# Ranking minibinder variants against a DUF4476 protein

The starting design is a helical minibinder of 83 residues with no well-defined placement on its target, a DUF4476 domain-containing protein from Gammaproteobacteria. All structures and changes in binding here come from computation, not measurement.

Target sequence: MKNKTSYVFTPLFLLISLNTYAEYKTTDFSKEEYQMVVDASGNYRDCLNESAMSQIEQQNDVRVIADYAMKKCATVLEELYDYLVSANYAPEAVRRLVGRTSNKASNKLLSNLMRFMAMKKQ

Starting binder: MKEKLYQAFKSALRRRGAQGGLIDFGDILAEMQPLVNQLPPALQDKVEGFMYDEQFIHEKSPPSAKAVETIIDVFKDFLDKNM

This is the structural model for those sequences.
């Protein structure tokens, strides 16, 4: 009788141990982490605008301009990704955050470039 | 203007946080729109960007009461940096 009880408890202890390690943090960022996200998002948008403006005299295709800017400014997003993963947020969740930040910023850039080119050619 | 934007955001976010559930930062932006409309266009874009970033961060779960206060402090610092 004691042997069956001992056998039953041993697998449970192993499962509990596996369940308690390597948990990723939730999305309740600290103030410092929130600040980093807000700052990186702003820096990315600023970098995109500066990089795009460097191309407007020599390129008329707004998608080519935006692609150039996104490539030039990619390190801003890579640094944000590395920061949040190093802070123990799940890489897939961080990738989604960074990807959506990138998409919103690039879509805004495209919209601004199209308005600028339309006004300039008039 | 900075103080008006801060108080409007703080009041709107605290009220919604106290109600519980997911927070729509687009609704907060709409509530602040009379003040935001008085800003230069580039600064309007930055405030809009802040709201979109917060909306995405909290897309799946409401912020805790502590997180609400942290977001308010971050918004104050954002205004100080940009205004």
């Amino acid at each position: 009788m004691k042997n069956k009880t001992s056998y039953v408890f041993t697998p449970l202890f192993l499962l509990i141990s596996l369940n308690t390690y390597a948990e990723y943090k939730t999305t309740d960022f600290s103030k410092e982490e929130y600040q980093m996200v807000v700052d990186a998002s702003g820096n990315y948008r600023d970098c995109l605008n500066e990089s795009a403006m460097s191309q407007i005299e020599q390129q008329n295709d707004v998608r080519v301009i935006a692609d150039y800017a996104m490539k030039k400014c990619a390190t801003v997003l890579e640094e944000l990704y590395d920061y949040l993963v190093s802070a123990n947020y799940a890489p897939e969740a961080v990738r989604r955050l960074v990807g959506r930040t990138s998409n919103k910023a690039s879509n805004k850039l495209l919209s601004n470039l199209m308005r600028f080119m339309a006004m300039k050619k008039q | 203007m900075k103080e008006k934007l801060y108080q409007a955001f703080k009041s709107a976010l605290r009220r919604r946080g106290a109600q519980g559930g997911l927070i729509d930062f687009g609704d907060i932006l709409a509530e602040m729109q009379p003040l935001v409309n008085q800003l230069p266009p580039a600064l309007q874009d930055k405030v809009e960007g802040f709201m979109y970033d917060e909306q995405f961060i909290h897309e799946k779960s409401p912020p805790s009461a502590k997180a609400v206060e942290t977001i308010i402090d971050v918004f104050k610092d954002f205004l100080d940096k940009n205004m």

Each round mutates the incumbent, the best design so far. Residues belong to the binder unless marked as the target's.

## Helix 3, helix 4 and the loop between them

Round 1 makes I71R+V74T in helix 4, replacing two hydrophobic side chains whose partners are unknown. The pair underperforms in silico and is dropped. The variant also lacks a reliable pose, so contacts cannot explain the result.

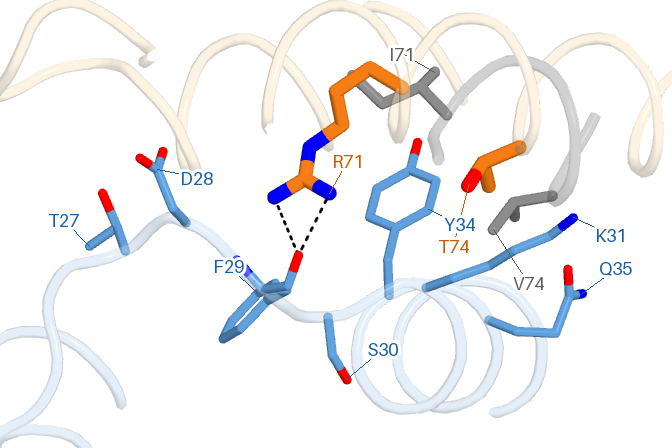
I71R+V74T near target K31, Y34 and Q35, with old side chains in gray, new ones in orange and target residues in blue. The close-ups each come from a single predicted structure, whose polar contacts are dashed; a bond that most other predictions lack is treated as absent in the text.

Round 2 tries S64N, exchanging a loop hydroxyl with no assigned partner for a larger amide. Predicted affinity falls, and S64 stays. The placement remains too uncertain to suggest why.

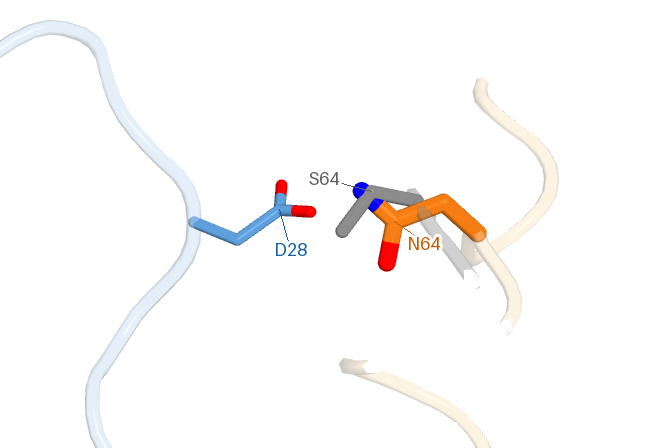
S64N beside target D28.

Round 3 replaces two charged helix 3 residues, neither with known contacts, through K46Y+D53Y. The variant is inferior by the score and is set aside. The two aromatic rings bring no settled pose, and their effects cannot be separated.

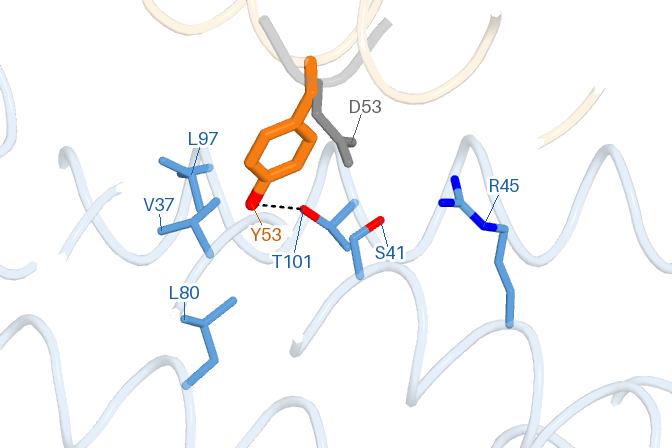
D53Y with target V37, S41, R45 and L97.

Round 4, E59G, removes an acidic loop side chain whose contacts are undefined. This is predicted to weaken binding, so E59 remains. Glycine gives up a charge and may loosen the loop, but there is no dependable complex in which to check either idea.

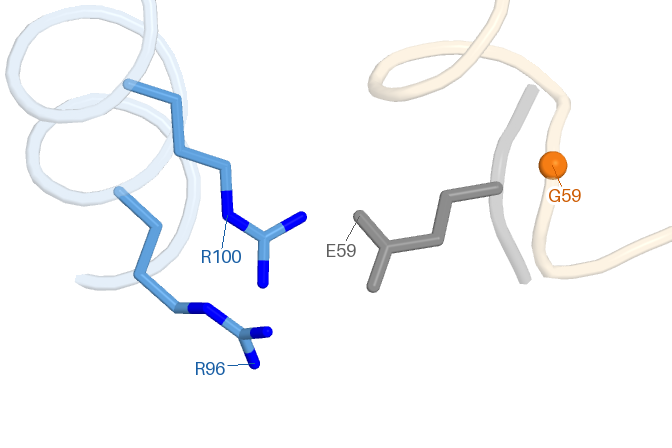
E59G near target R96 and R100.

Round 5 puts a bulky indole on helix 4 with V74W, again with no contacts to go on. It underperforms the incumbent in silico and is discarded. The binder is still unplaced, leaving the cause open.

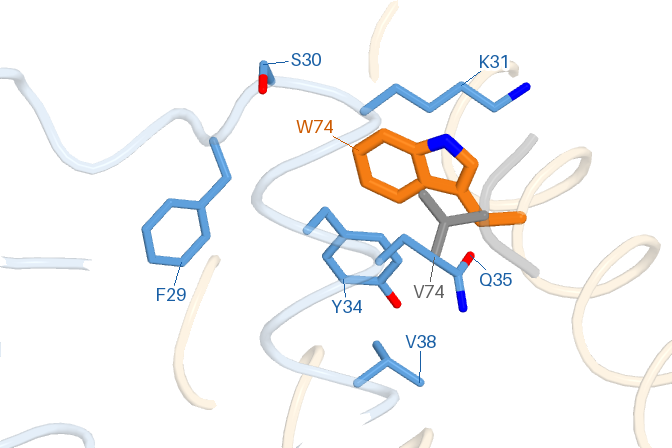
V74W with target K31, Y34, Q35 and V38.

Round 6 makes D45S, neutralizing a helix 3 aspartate with no identified partner. Predicted affinity is essentially unchanged, and the starting design remains the incumbent. No clear pose emerges.

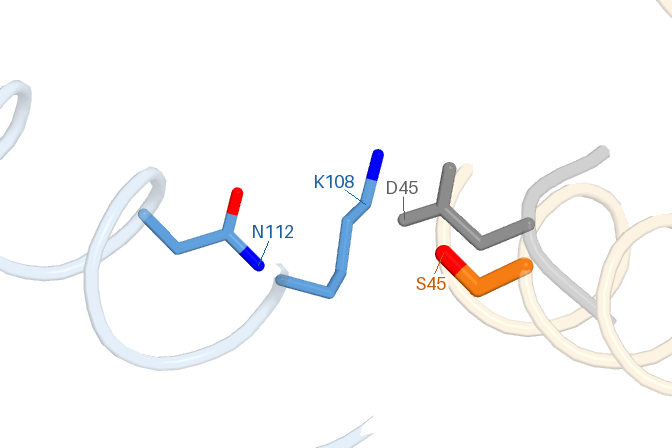
D45S near target K108 and N112.

Round 7 reverses a loop charge with K60D, where the lysine has no assignable contacts. Predicted affinity rises sharply, and the variant becomes the incumbent. The binder now takes a definite position, with D60 forming a salt bridge to target R96. The likely reason is electrostatic: lysine would be repelled by target R96 and R100, which lie about one helical turn apart, whereas a carboxylate complements them.

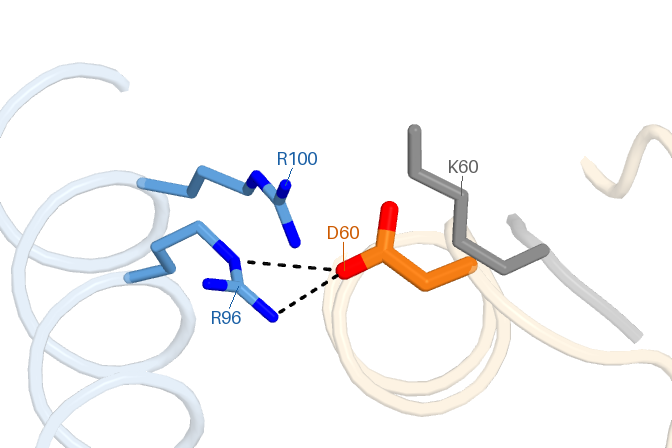
K60D with target R96 and R100.

## The loop and its neighboring salt bridges

Round 8 tests E59L. In the incumbent, E59 lies against target R100 and pairs with its charge. The leucine variant is far inferior by the score and is rejected. Its placement becomes uncertain, suggesting that a purely hydrophobic side chain is a poor substitute for an acid beside this arginine.

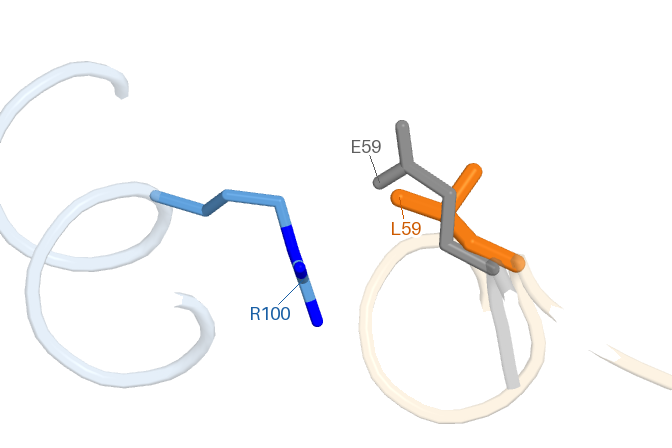
E59L beside target R100.

Round 9 combines D45E+S64D. D45 forms a salt bridge with target K108, while S64 hydrogen-bonds to target D28 through both backbone and side chain. The pair is predicted to weaken binding greatly and is not kept. The defined pose disappears. D45E preserves its charge, whereas S64D would set one acid against another, so the loop mutation is the more plausible culprit, though this round does not isolate it.

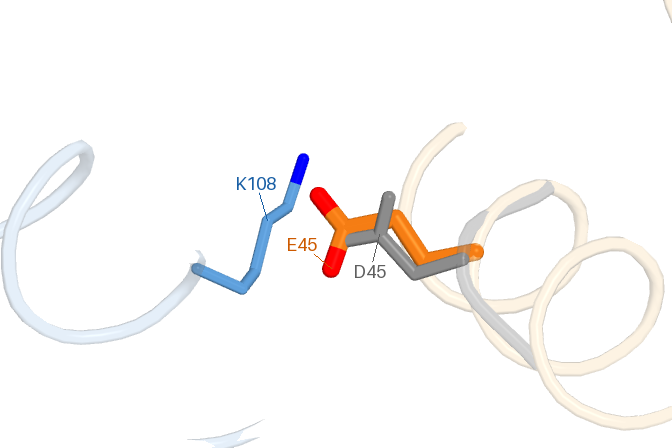
D45E beside target K108.

Round 10 makes E59F, putting an aromatic ring in place of the glutamate paired with target R100. Predicted affinity falls, and the incumbent stands. This variant does have a pose, in which F59 rests against target F29, Y89, A93 and L97. That hydrophobic contact apparently fails to repay the loss of the glutamate's interaction with the arginine. Glycine, leucine and phenylalanine all rank below glutamate here.

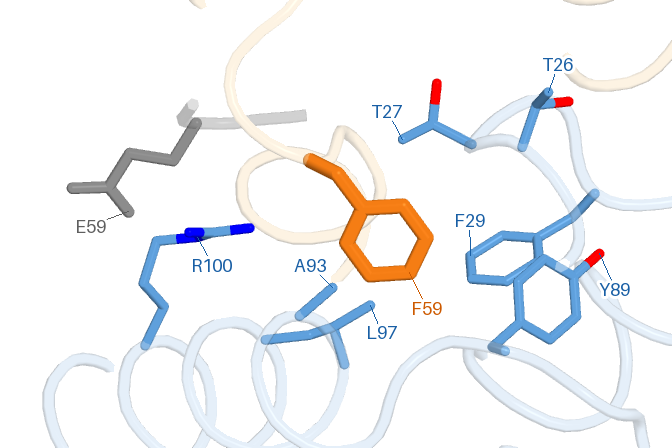
E59F with target F29, Y89, A93, L97 and R100, the old binder superimposed on the new pose.

## The helices facing target Y34 and R45

Round 11 introduces D53W+V74H. D53 hydrogen-bonds to target S41 and forms a salt bridge with target R45, and V74 sits against target Y34 and Q35. The variant underperforms badly in silico and is dropped. It cannot be placed reliably. Losing the charge pair and forcing larger rings into the interface could both contribute, but their shares are unknown.

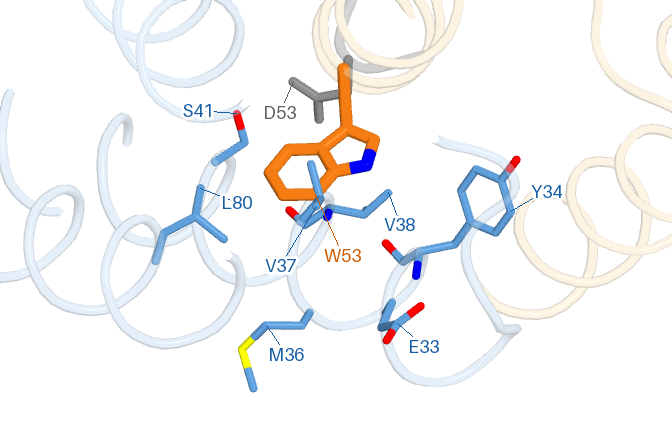
D53W near target Y34, V37, V38 and S41, the variant superimposed on the earlier design's pose.

Round 12 makes T70F in helix 4, where the threonine contacts target K31 and Y34. Predicted affinity falls steeply, so T70 is retained. The complex loses its defined arrangement, probably because a phenyl ring needs more room than this closely fitted position offers.

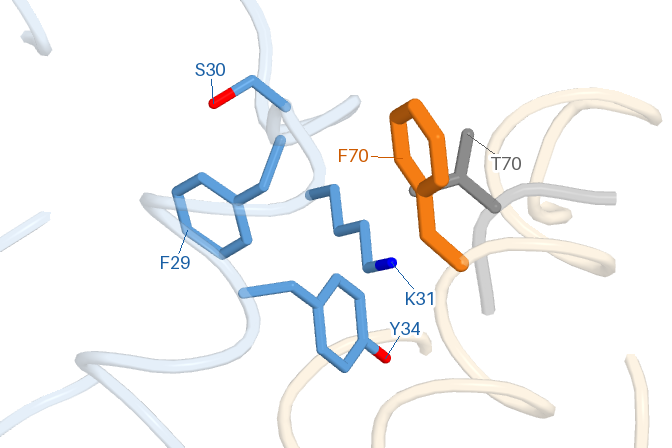
T70F with target F29, S30, K31 and Y34.

## Helix 3 along target K104 and K108

Round 13 tries Y52D, replacing a tyrosine that leans on target K104. The variant is far superior by the score and becomes the incumbent, now carrying K60D+Y52D. D52 keeps the contact with target K104 and adds a salt bridge to it, while elsewhere binder K46 gains a salt bridge to target D46. Better charge matching along helix 3 is a likely explanation, although removing the bulky ring may also help.

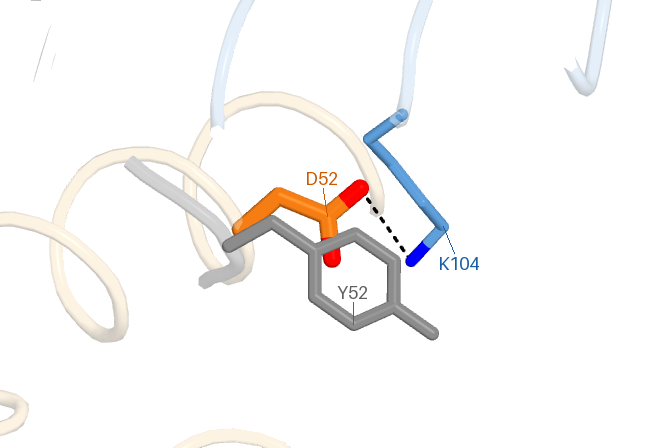
Y52D beside target K104.

Round 14 places an aspartate about one turn away with G49D, where the glycine only grazes target R45. The mutation is predicted to weaken binding substantially, and G49 stays. D49 presses against target R45 and forms salt bridges with it and target K108, and F56 gains a backbone hydrogen bond to target R100. However, K46 loses its bridge to target D46, and E54 leaves target Y34. The added side chain may shift the helix, buying local charge pairs at the expense of the wider fit.

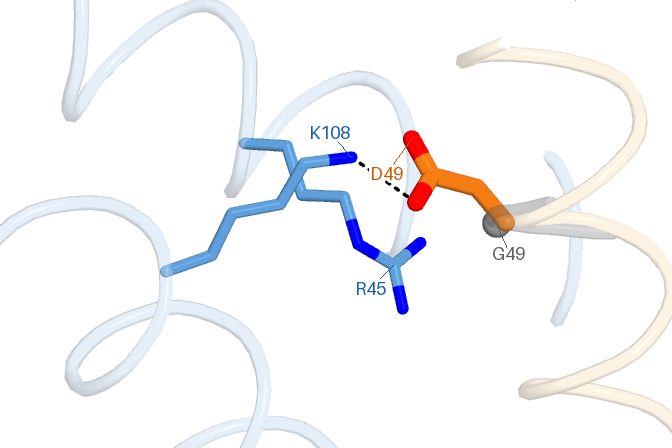
G49D with target R45 and K108.

Round 15 makes D45Y, replacing the aspartate paired with target K108. The variant ties with the incumbent in silico and is not adopted. Y45 lies against target R45, F56 gains a backbone hydrogen bond to target R100, and D53 loses its hydrogen bond to target S41. These changes may roughly cancel, and the salt bridge from position 45 appears dispensable.

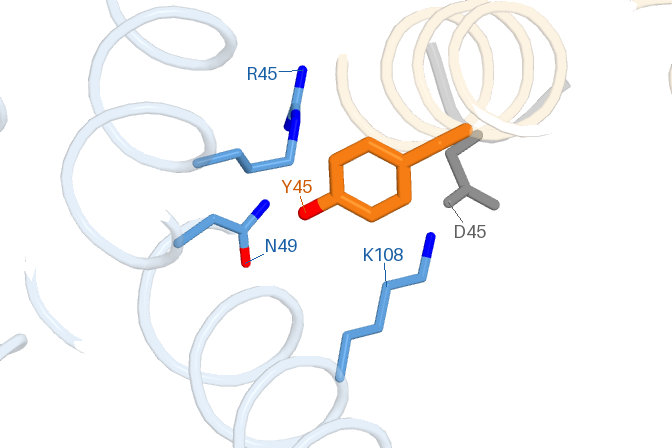
D45Y near target R45, N49 and K108.

## Packing around target D28, Y34 and R100

Round 16 tests A67V on helix 4, where the alanine's methyl group meets target D28. The variant is far inferior by the score, and A67 is kept. No trustworthy pose remains. Valine's branched side chain probably crowds a close approach to the target loop, and it also favors a helix less than alanine does.

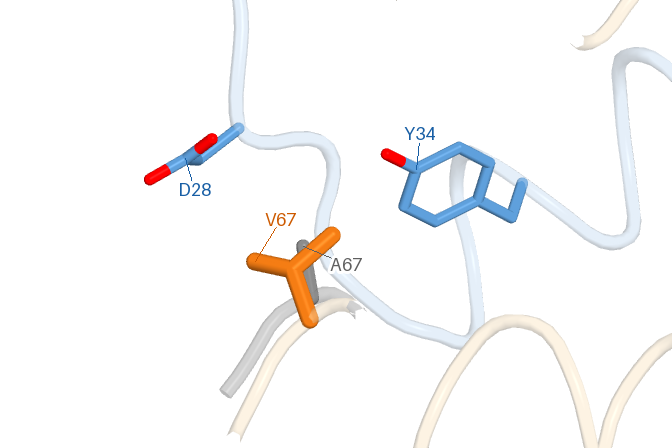
A67V with target D28 and Y34.

Round 17 combines E54M+F56A in helix 3. E54 touches target Y34, and F56 lies across target R100, T101 and K104. The pair outperforms the incumbent in silico, and both mutations are carried forward.

M54 stays against target Y34, and A56 makes a backbone hydrogen bond to target R100. Farther away, S61 gains a hydrogen bond to target T27, V74 reaches target K31, and F78 meets target V38. The salt bridges from K46 to target D46 and from E59 to target R100 disappear, as does the hydrogen bond from D53 to target S41. Methionine plausibly suits an aromatic neighbor better than glutamate, and alanine may let the helices settle differently, but neither mutation can be credited alone.

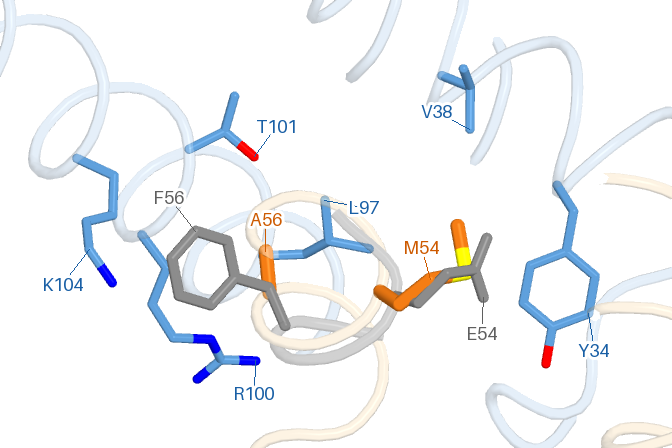
E54M+F56A with target Y34, V38, R100, T101 and K104.

## The charged flanks and the aromatic center

Round 18 makes D52G+K81E. In this incumbent, D52 touches target K104 without a salt bridge, and K81 pairs with target D39. Predicted affinity holds about level, so the incumbent stays. G52 only brushes target K104, and E81 puts a negative charge near target D39. Both changes look unfavorable, so the contacts do not explain the tie. It does suggest that an acid at position 52 is not essential in this background, and that losing tyrosine mattered in round 13.

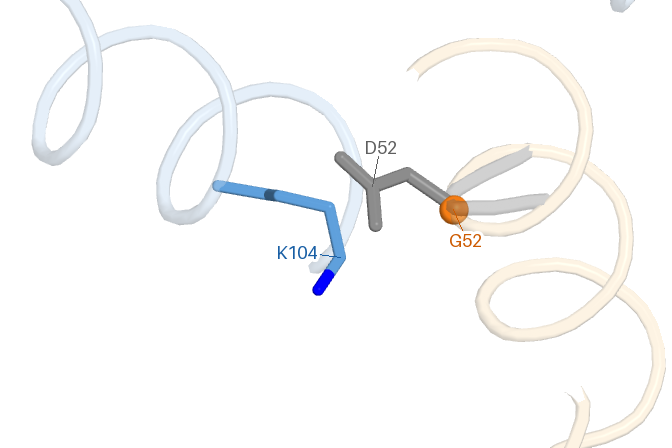
D52G beside target K104.

Round 19 tries I71R alone, replacing an isoleucine that rests on target Y34. The mutation is predicted to weaken binding and is not retained. R71 still contacts target Y34 and adds a hydrogen bond to it. However, H58 gives up both its hydrogen bond and its packing with that tyrosine and moves against target R100, which E59 no longer touches. The long, charged arginine seems to displace a better arrangement of its neighbors.

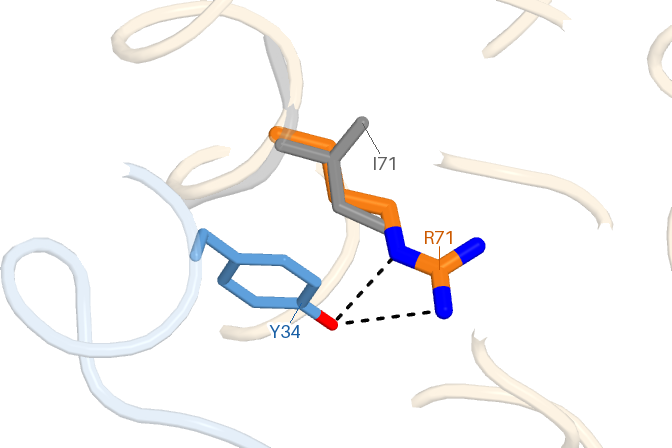
I71R beside target Y34.

## The whole interface

The best design overall is the incumbent from round 17, carrying Y52D+E54M+F56A+K60D. It is far superior to the start by the score, and its modelled interface is well defined.

Final binder: MKEKLYQAFKSALRRRGAQGGLIDFGDILAEMQPLVNQLPPALQDKVEGFMDDMQAIHEDSPPSAKAVETIIDVFKDFLDKNM

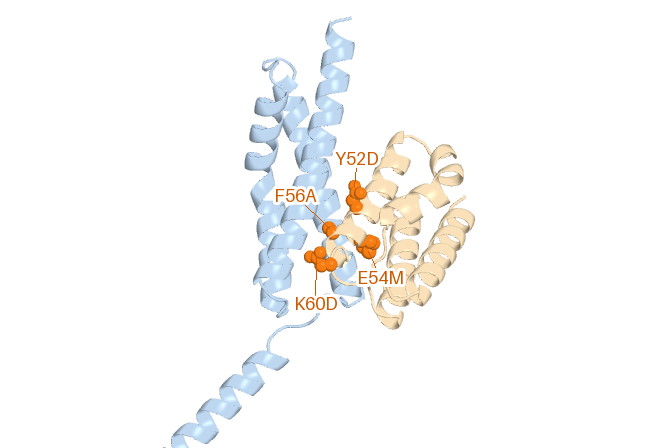
The final complex, with the target in pale blue, the binder in pale orange and side chains that differ from the start as orange spheres.

The predictions favor an acidic loop facing target R96 and R100. D60 pairs with both in the final model and has the clearest support from a single mutation. Beside it, glutamate is preferred at position 59 over glycine or the hydrophobic residues tried. Small hydroxyls at S61 and S64 hydrogen-bond to target T27 and D28, respectively.

At the center, the models favor mostly uncharged packing around target Y34, supplied by M54, I57, H58, T70, I71 and V74, with F50 and F78 covering target V38. Complementary charges surround this patch: D53 meets target R45, D45 and E48 meet target K108, D77 meets target K31, and K81 meets target D39. Several of these positions are never varied, so their roles rest on the structure alone. Positions 45 and 81 appear tolerant, and position 52 does better with aspartate than with tyrosine.

The predictions also favor keeping side chains small at G49, A67 and T70, with alanine at 56 supported only alongside M54. They argue against a positive charge at 60 or 71, extra bulk on the contact face of helix 4, and new salt bridges or hydrogen bonds that come at the cost of packing around target Y34.